Researcher: The target is hydroxyisourate hydrolase from Hyphomicrobiales: MPGISIHAVDIGRGAAAKGLRVRVDRIGDETSTFVADGLVGANGLVNAAALGGVMPSGVYEATFYIGEYLAAGGTTPTFLDIVPFRFAINDPESHCHLPFKFTPYGFSCFRGAE

The starting nanobody, numbered sequentially rather than by an antibody scheme, is: QVQLQESGGGLVQAGGSLRLSCAASGTISSINIMGWYRQAPGKEREFVATISEGGIASYADSVKGRFTISRDNAKNTVYLQMNSLKPEDTAVYYCAVYVQDRVLQRYWGQGTQVTVSS

Structure prediction before any mutation:
Amino acid sequence: MPGISIHAVDIGRGAAAKGLRVRVDRIGDETSTFVADGLVGANGLVNAAALGGVMPSGVYEATFYIGEYLAAGGTTPTFLDIVPFRFAINDPESHCHLPFKFTPYGFSCFRGAE
Amino acid sequence: QVQLQESGGGLVQAGGSLRLSCAASGTISSINIMGWYRQAPGKEREFVATISEGGIASYADSVKGRFTISRDNAKNTVYLQMNSLKPEDTAVYYCAVYVQDRVLQRYWGQGTQVTVSS
Repeated sequence: MPGISIHAVDIGRGAAAKGLRVRVDRIGDETSTFVADGLVGANGLVNAAALGGVMPSGVYEATFYIGEYLAAGGTTPTFLDIVPFRFAINDPESHCHLPFKFTPYGFSCFRGAE
Repeated sequence: QVQLQESGGGLVQAGGSLRLSCAASGTISSINIMGWYRQAPGKEREFVATISEGGIASYADSVKGRFTISRDNAKNTVYLQMNSLKPEDTAVYYCAVYVQDRVLQRYWGQGTQVTVSS
């Protein structure tokens, strides 16, 4: 199935990062174009219907708003604020799954197997 | 490149309401996120609320149910309706916007004072 899925886990709390804002843009030579935004749901997936569509080949960037997530949940952010993750889509017919795992002090994001 | 002008602050009695607004101008194609932060004397600037271009809002726990953020994309303006104000809400409120072109940039307003008397 085409599209992008993003699954976010707050490792520091051992739970899905419900309420984490994620925005996806397509990056062009001179400008970027909005693709989608949404909040992570209780199942850990970003709720954004536009991510389910076919994504043209190109460069994309997911932006994770960790600082506001921590602050909204009552934790004062002292290190991570905003994390951009730039990646390529070269096969629009394939699905692009991005696991995102973080603590207030570090993260991982990679092309998942799904 | 982006100028932010806040308005709507002032002095209000506890339990009262205020509406803040912030208009963005300058050379921008679109604004990703607009929002509000606040800073009380001697404290760090803290998150209050943000809203995306698509209207998806996020709030600090301390203001949920009392504050409502909205935006008018045609005017590049964000609003914060503050109800049931408490003395603890006293702070300078700063407008913030995020613009992504090829690099994410955050811009701050000059701030507007909100004072809630008991």

Modeller: All the structures and outcomes here are model predictions, untested by experiment.

Researcher: The first step pairs S52D in CDR2 with Y98I in CDR3. S52 hydrogen-bonds to the target's D37, and Y98 rests against its Y65 and I82.

Modeller: The pair ranks far worse than the start, with no reliable pose. Aspartate may repel D37, and isoleucine gives up an aromatic ring, but their effects can't be separated.

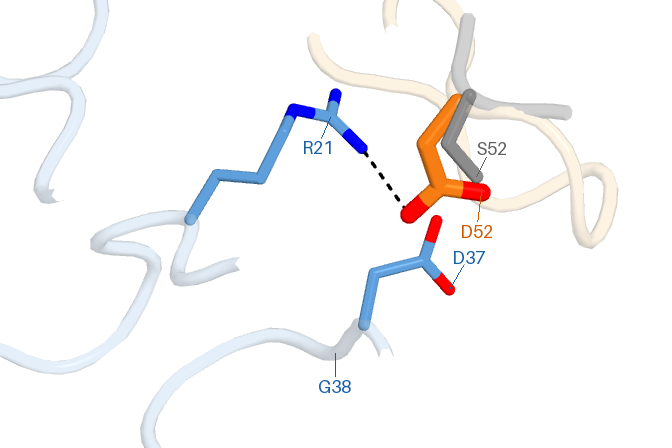
S52D near R21, D37 and G38, with the old side chain gray, the new one orange and target residues blue. Each close-up shows one of several predicted models, with close polar atoms joined by dashes; the text goes by what most predictions agree on, which may be fewer bonds.

Researcher: What about G54K with Y98F? G54 only grazes the target's D37, while Y98 has those Y65 and I82 contacts.

Modeller: Computed binding goes down, and the pose is uncertain. Losing either glycine's flexibility or tyrosine's hydroxyl could be responsible.

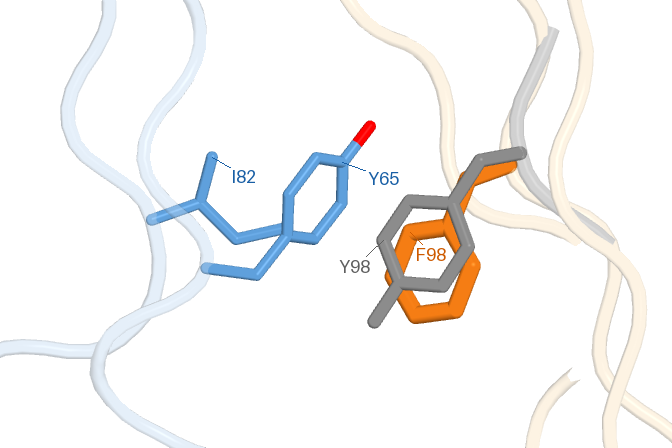
Y98F laid onto the earlier pose, beside target Y65 and I82.

Researcher: And S52N alone, replacing the serine that bonds to D37?

Modeller: It is inferior by the score and has no dependable placement. Asparagine can also donate hydrogen bonds, so its extra bulk is the likelier problem.

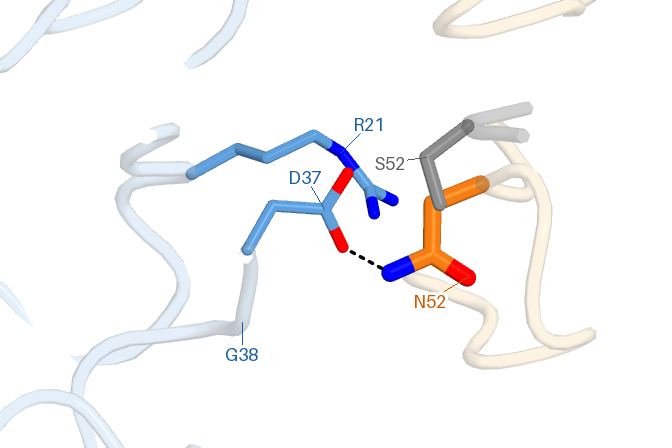
S52N with target R21, D37 and G38.

Researcher: Next come A57V and R102M. A57 skims the target's R21 and L39. R102, in CDR3, bonds to the backbone of target G28, D29 and R86 and packs against D29 and E30, though it sits near R86's like charge.

Modeller: This ranks much worse, without a convincing pose. Methionine can't reproduce arginine's side-chain hydrogen bonds, but the branched valine may also be at fault.

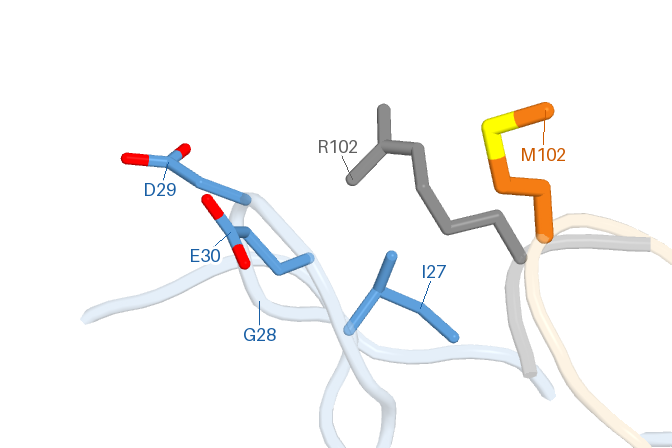
R102M laid onto the earlier pose, near target I27, G28, D29 and E30.

Researcher: How does T50Y fare? T50, in CDR2, hydrogen-bonds to the target's R21 and E68.

Modeller: Predicted binding drops sharply, and no clear pose emerges. A large ring probably can't fit where threonine bridges those two charged residues.

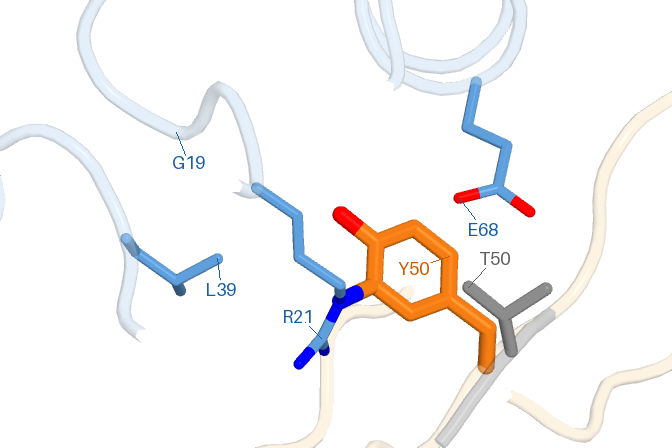
T50Y among target G19, R21, L39 and E68.

Researcher: Suppose S52D comes with Y59L. S52 has its D37 bond, and Y59 just brushes the target's A72.

Modeller: The result is far inferior by the score, again with no trustworthy pose. Both variants carrying D52 fare badly, which fits repulsion from D37, though neither isolates it.

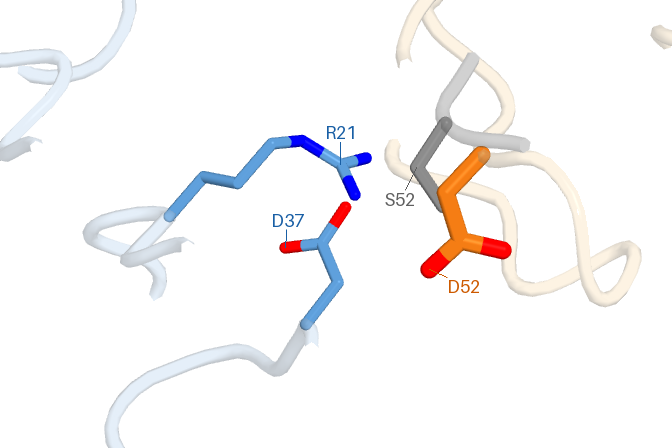
S52D beside target R21 and D37.

Researcher: What does I56R do? This CDR2 isoleucine lies against the target's D37 and L39, with a backbone hydrogen bond to R21.

Modeller: It ranks far below the start, and its placement is unresolved. Despite the nearby D37, a positive charge may be poorly suited to covering L39 so close to R21.

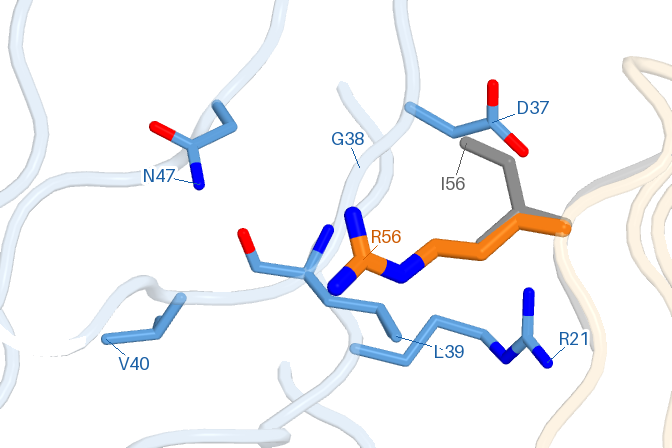
I56R laid onto the earlier pose, with target R21, D37, G38, L39, V40 and N47.

Researcher: Then S30R with L104I? S30, in CDR1, has no consistent target contact, and L104, in CDR3, leans on the target's I82.

Modeller: Computed binding goes up, so this becomes the current lead. R30 approaches the like-charged R23 of the target, I104 lightly touches T63, Y65 and I82, and R102 loses contacts with G28 and D29. None of that explains the gain.

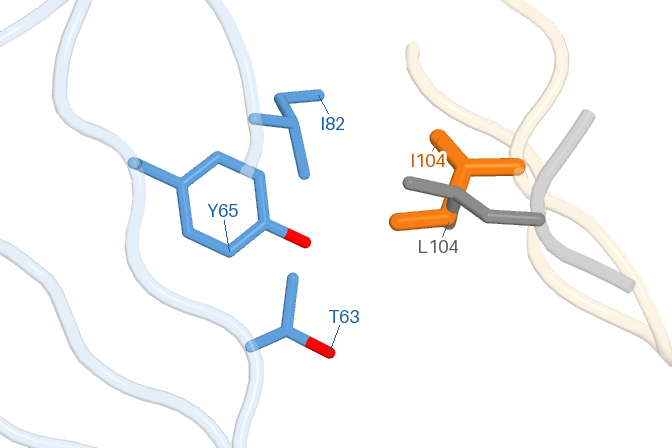
L104I next to target T63, Y65 and I82.

Researcher: On that lead, consider S52G with I56W. S52 still bonds to D37, while I56 contacts L39 and keeps its backbone bond to R21.

Modeller: The ranking is essentially unchanged, so the lead stays. G52 makes only faint contact, but W56 retains the backbone bond and spreads over the target's G38, L39 and N47. The binder's E53 and G54 gain backbone hydrogen bonds with D37, and E53 packs against target F34. These gains may offset the lost serine bond.

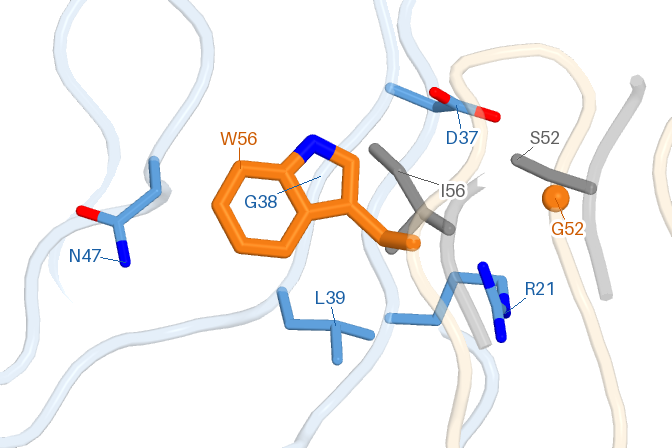
I56W and S52G with target R21, D37, G38, L39 and N47.

Researcher: What about S58I? This CDR2 serine hardly reaches the target's G19, R21 and E68.

Modeller: It is far superior by the score and becomes the current lead. I58 packs against R21, L39 and E68, probably filling space that serine left open. Elsewhere, S52 gains a bond to R21, and Y98 bonds to and packs against the target's D81, although framework F47 loses contact with E68.

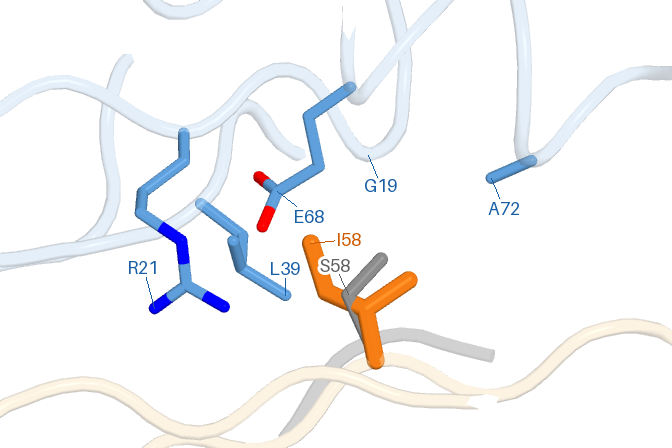
S58I amid target G19, R21, L39, E68 and A72.

Researcher: And I56Q? In the current lead, I56 covers D37 and L39 and has its backbone bond to R21.

Modeller: That ranks worse. Q56 preserves the backbone bond and the L39 contact but no longer packs against D37. Together with the arginine result, this suggests a preference for a nonpolar side chain here.

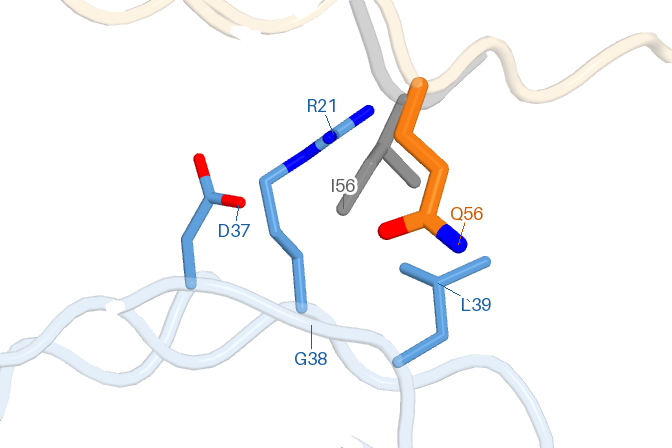
I56Q facing target R21, D37, G38 and L39.

Researcher: Take R30G with I33L, both in CDR1. R30 sits near the target's R23, and I33 lies against its R21 and Y65.

Modeller: Computed binding goes down. G30 makes no lasting contact, while L33 keeps both partners. F47 regains E68 and Q100 bonds to target D25, but T50's packing on E68 goes, as do the bonds from S52 to R21 and from framework E44 to target T76. Either mutation could have shifted the fit.

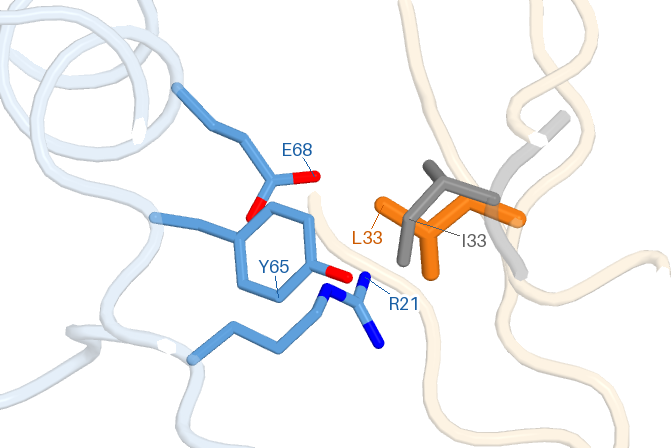
I33L beside target R21, Y65 and E68.

Researcher: What happens with T50V and S52Y? T50 bonds to R21 and E68 and packs against the latter, and S52 bonds to R21 and D37.

Modeller: The variant ranks much worse and has no credible pose. Valine lacks threonine's hydroxyl and tyrosine is far larger than serine, so both may disturb the polar network around R21.

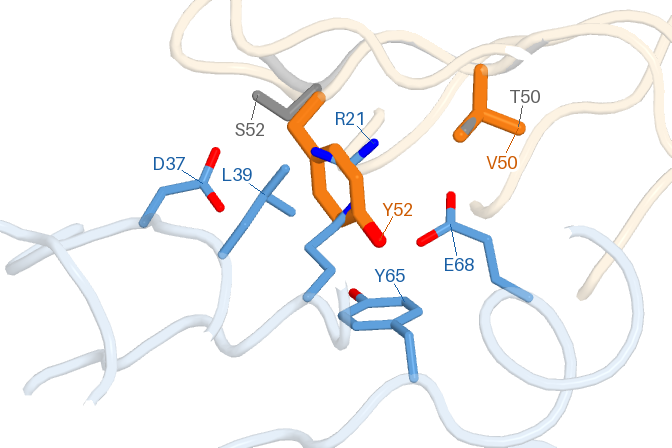
S52Y and T50V laid onto the earlier pose, with target R21, D37, L39, Y65 and E68.

Researcher: How about I51L with R106K? I51, in CDR2, only skims R21, and R106, in CDR3, forms a salt bridge with the target's D81.

Modeller: Predicted binding goes up, making this the current lead. L51 still just grazes R21, and K106 trades the salt bridge for slight contact with D81. The bridge seems dispensable, but the contacts don't account for the improvement.

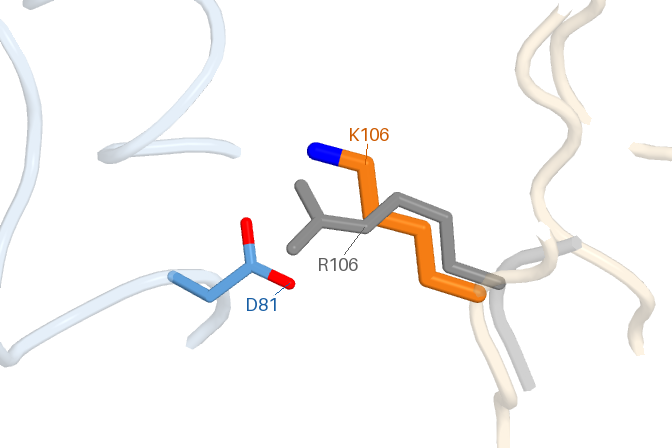
R106K near target D81.

Researcher: And E53D? That CDR2 glutamate is salt-bridged to the target's R23.

Modeller: It is level by the score, and the lead stands. D53 keeps the bridge but lies near the like-charged D37. R30 gains a salt bridge to target D25 and a bond to S32, while the binder's N32 loses its bond to R23. These changes may cancel out.

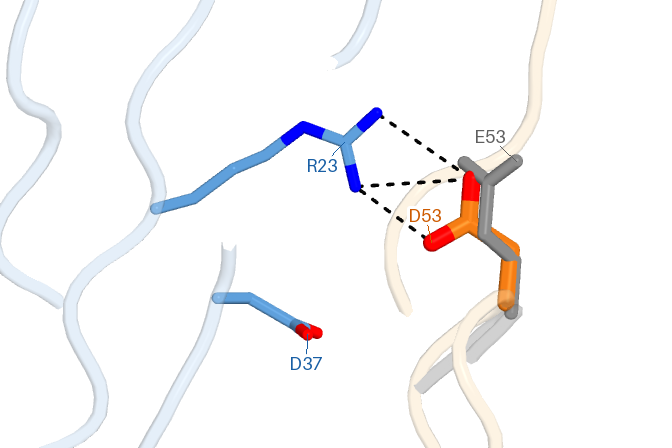
E53D with target R23 and D37.

Researcher: What of I56L with Y98W? I56 has its R21 backbone bond and its D37 and L39 contacts. Y98 packs against Y65, D81 and I82 and bonds to D81.

Modeller: They rank worse. L56 keeps the backbone bond and D37 but swaps L39 for G38. W98 only brushes Y65 and I82 and loses D81, while I104 shifts from T63 to Y65. Poorer packing at either site could explain the decline.

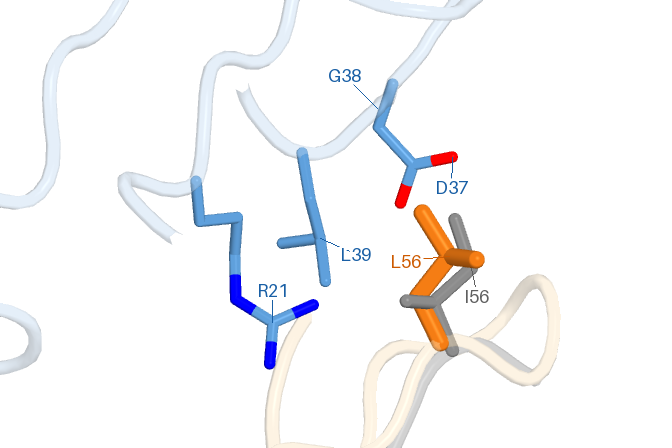
I56L against target R21, D37, G38 and L39.

Researcher: Which design is best overall?

Modeller: The one carrying S30R, I51L, S58I, L104I and R106K. It ranks far better than the start and has a confidently predicted interface. Its sequence is: QVQLQESGGGLVQAGGSLRLSCAASGTISRINIMGWYRQAPGKEREFVATLSEGGIAIYADSVKGRFTISRDNAKNTVYLQMNSLKPEDTAVYYCAVYVQDRVIQKYWGQGTQVTVSS

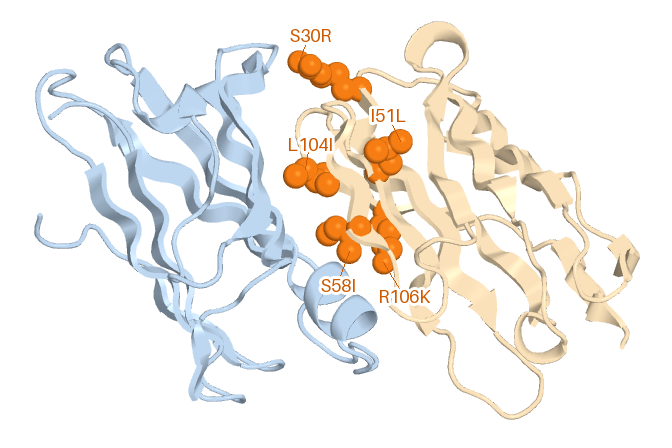
The final complex, with the target pale blue, the binder pale orange and the mutated side chains as orange spheres.

Researcher: So what does this target want from a binder?

Modeller: The predictions favor small hydroxyl side chains, T50 and S52, bonding to the target's R21, E68 and D37, and an acid at 53 paired with R23. Around these they favor nonpolar packing: I56 and I58 over L39, I33 against R21 and Y65, and F47 on the helical A71 and A72. Isoleucine at 58 is the clearest single gain. In CDR3, Y98 covers Y65 and I82 and bonds to D81, with I104 packing alongside.

They disfavor a bulky ring at 50, anything larger than serine at 52, and arginine or glutamine at 56. Every replacement of Y98 also ranks worse, though always alongside another mutation, so keeping tyrosine is the cautious choice.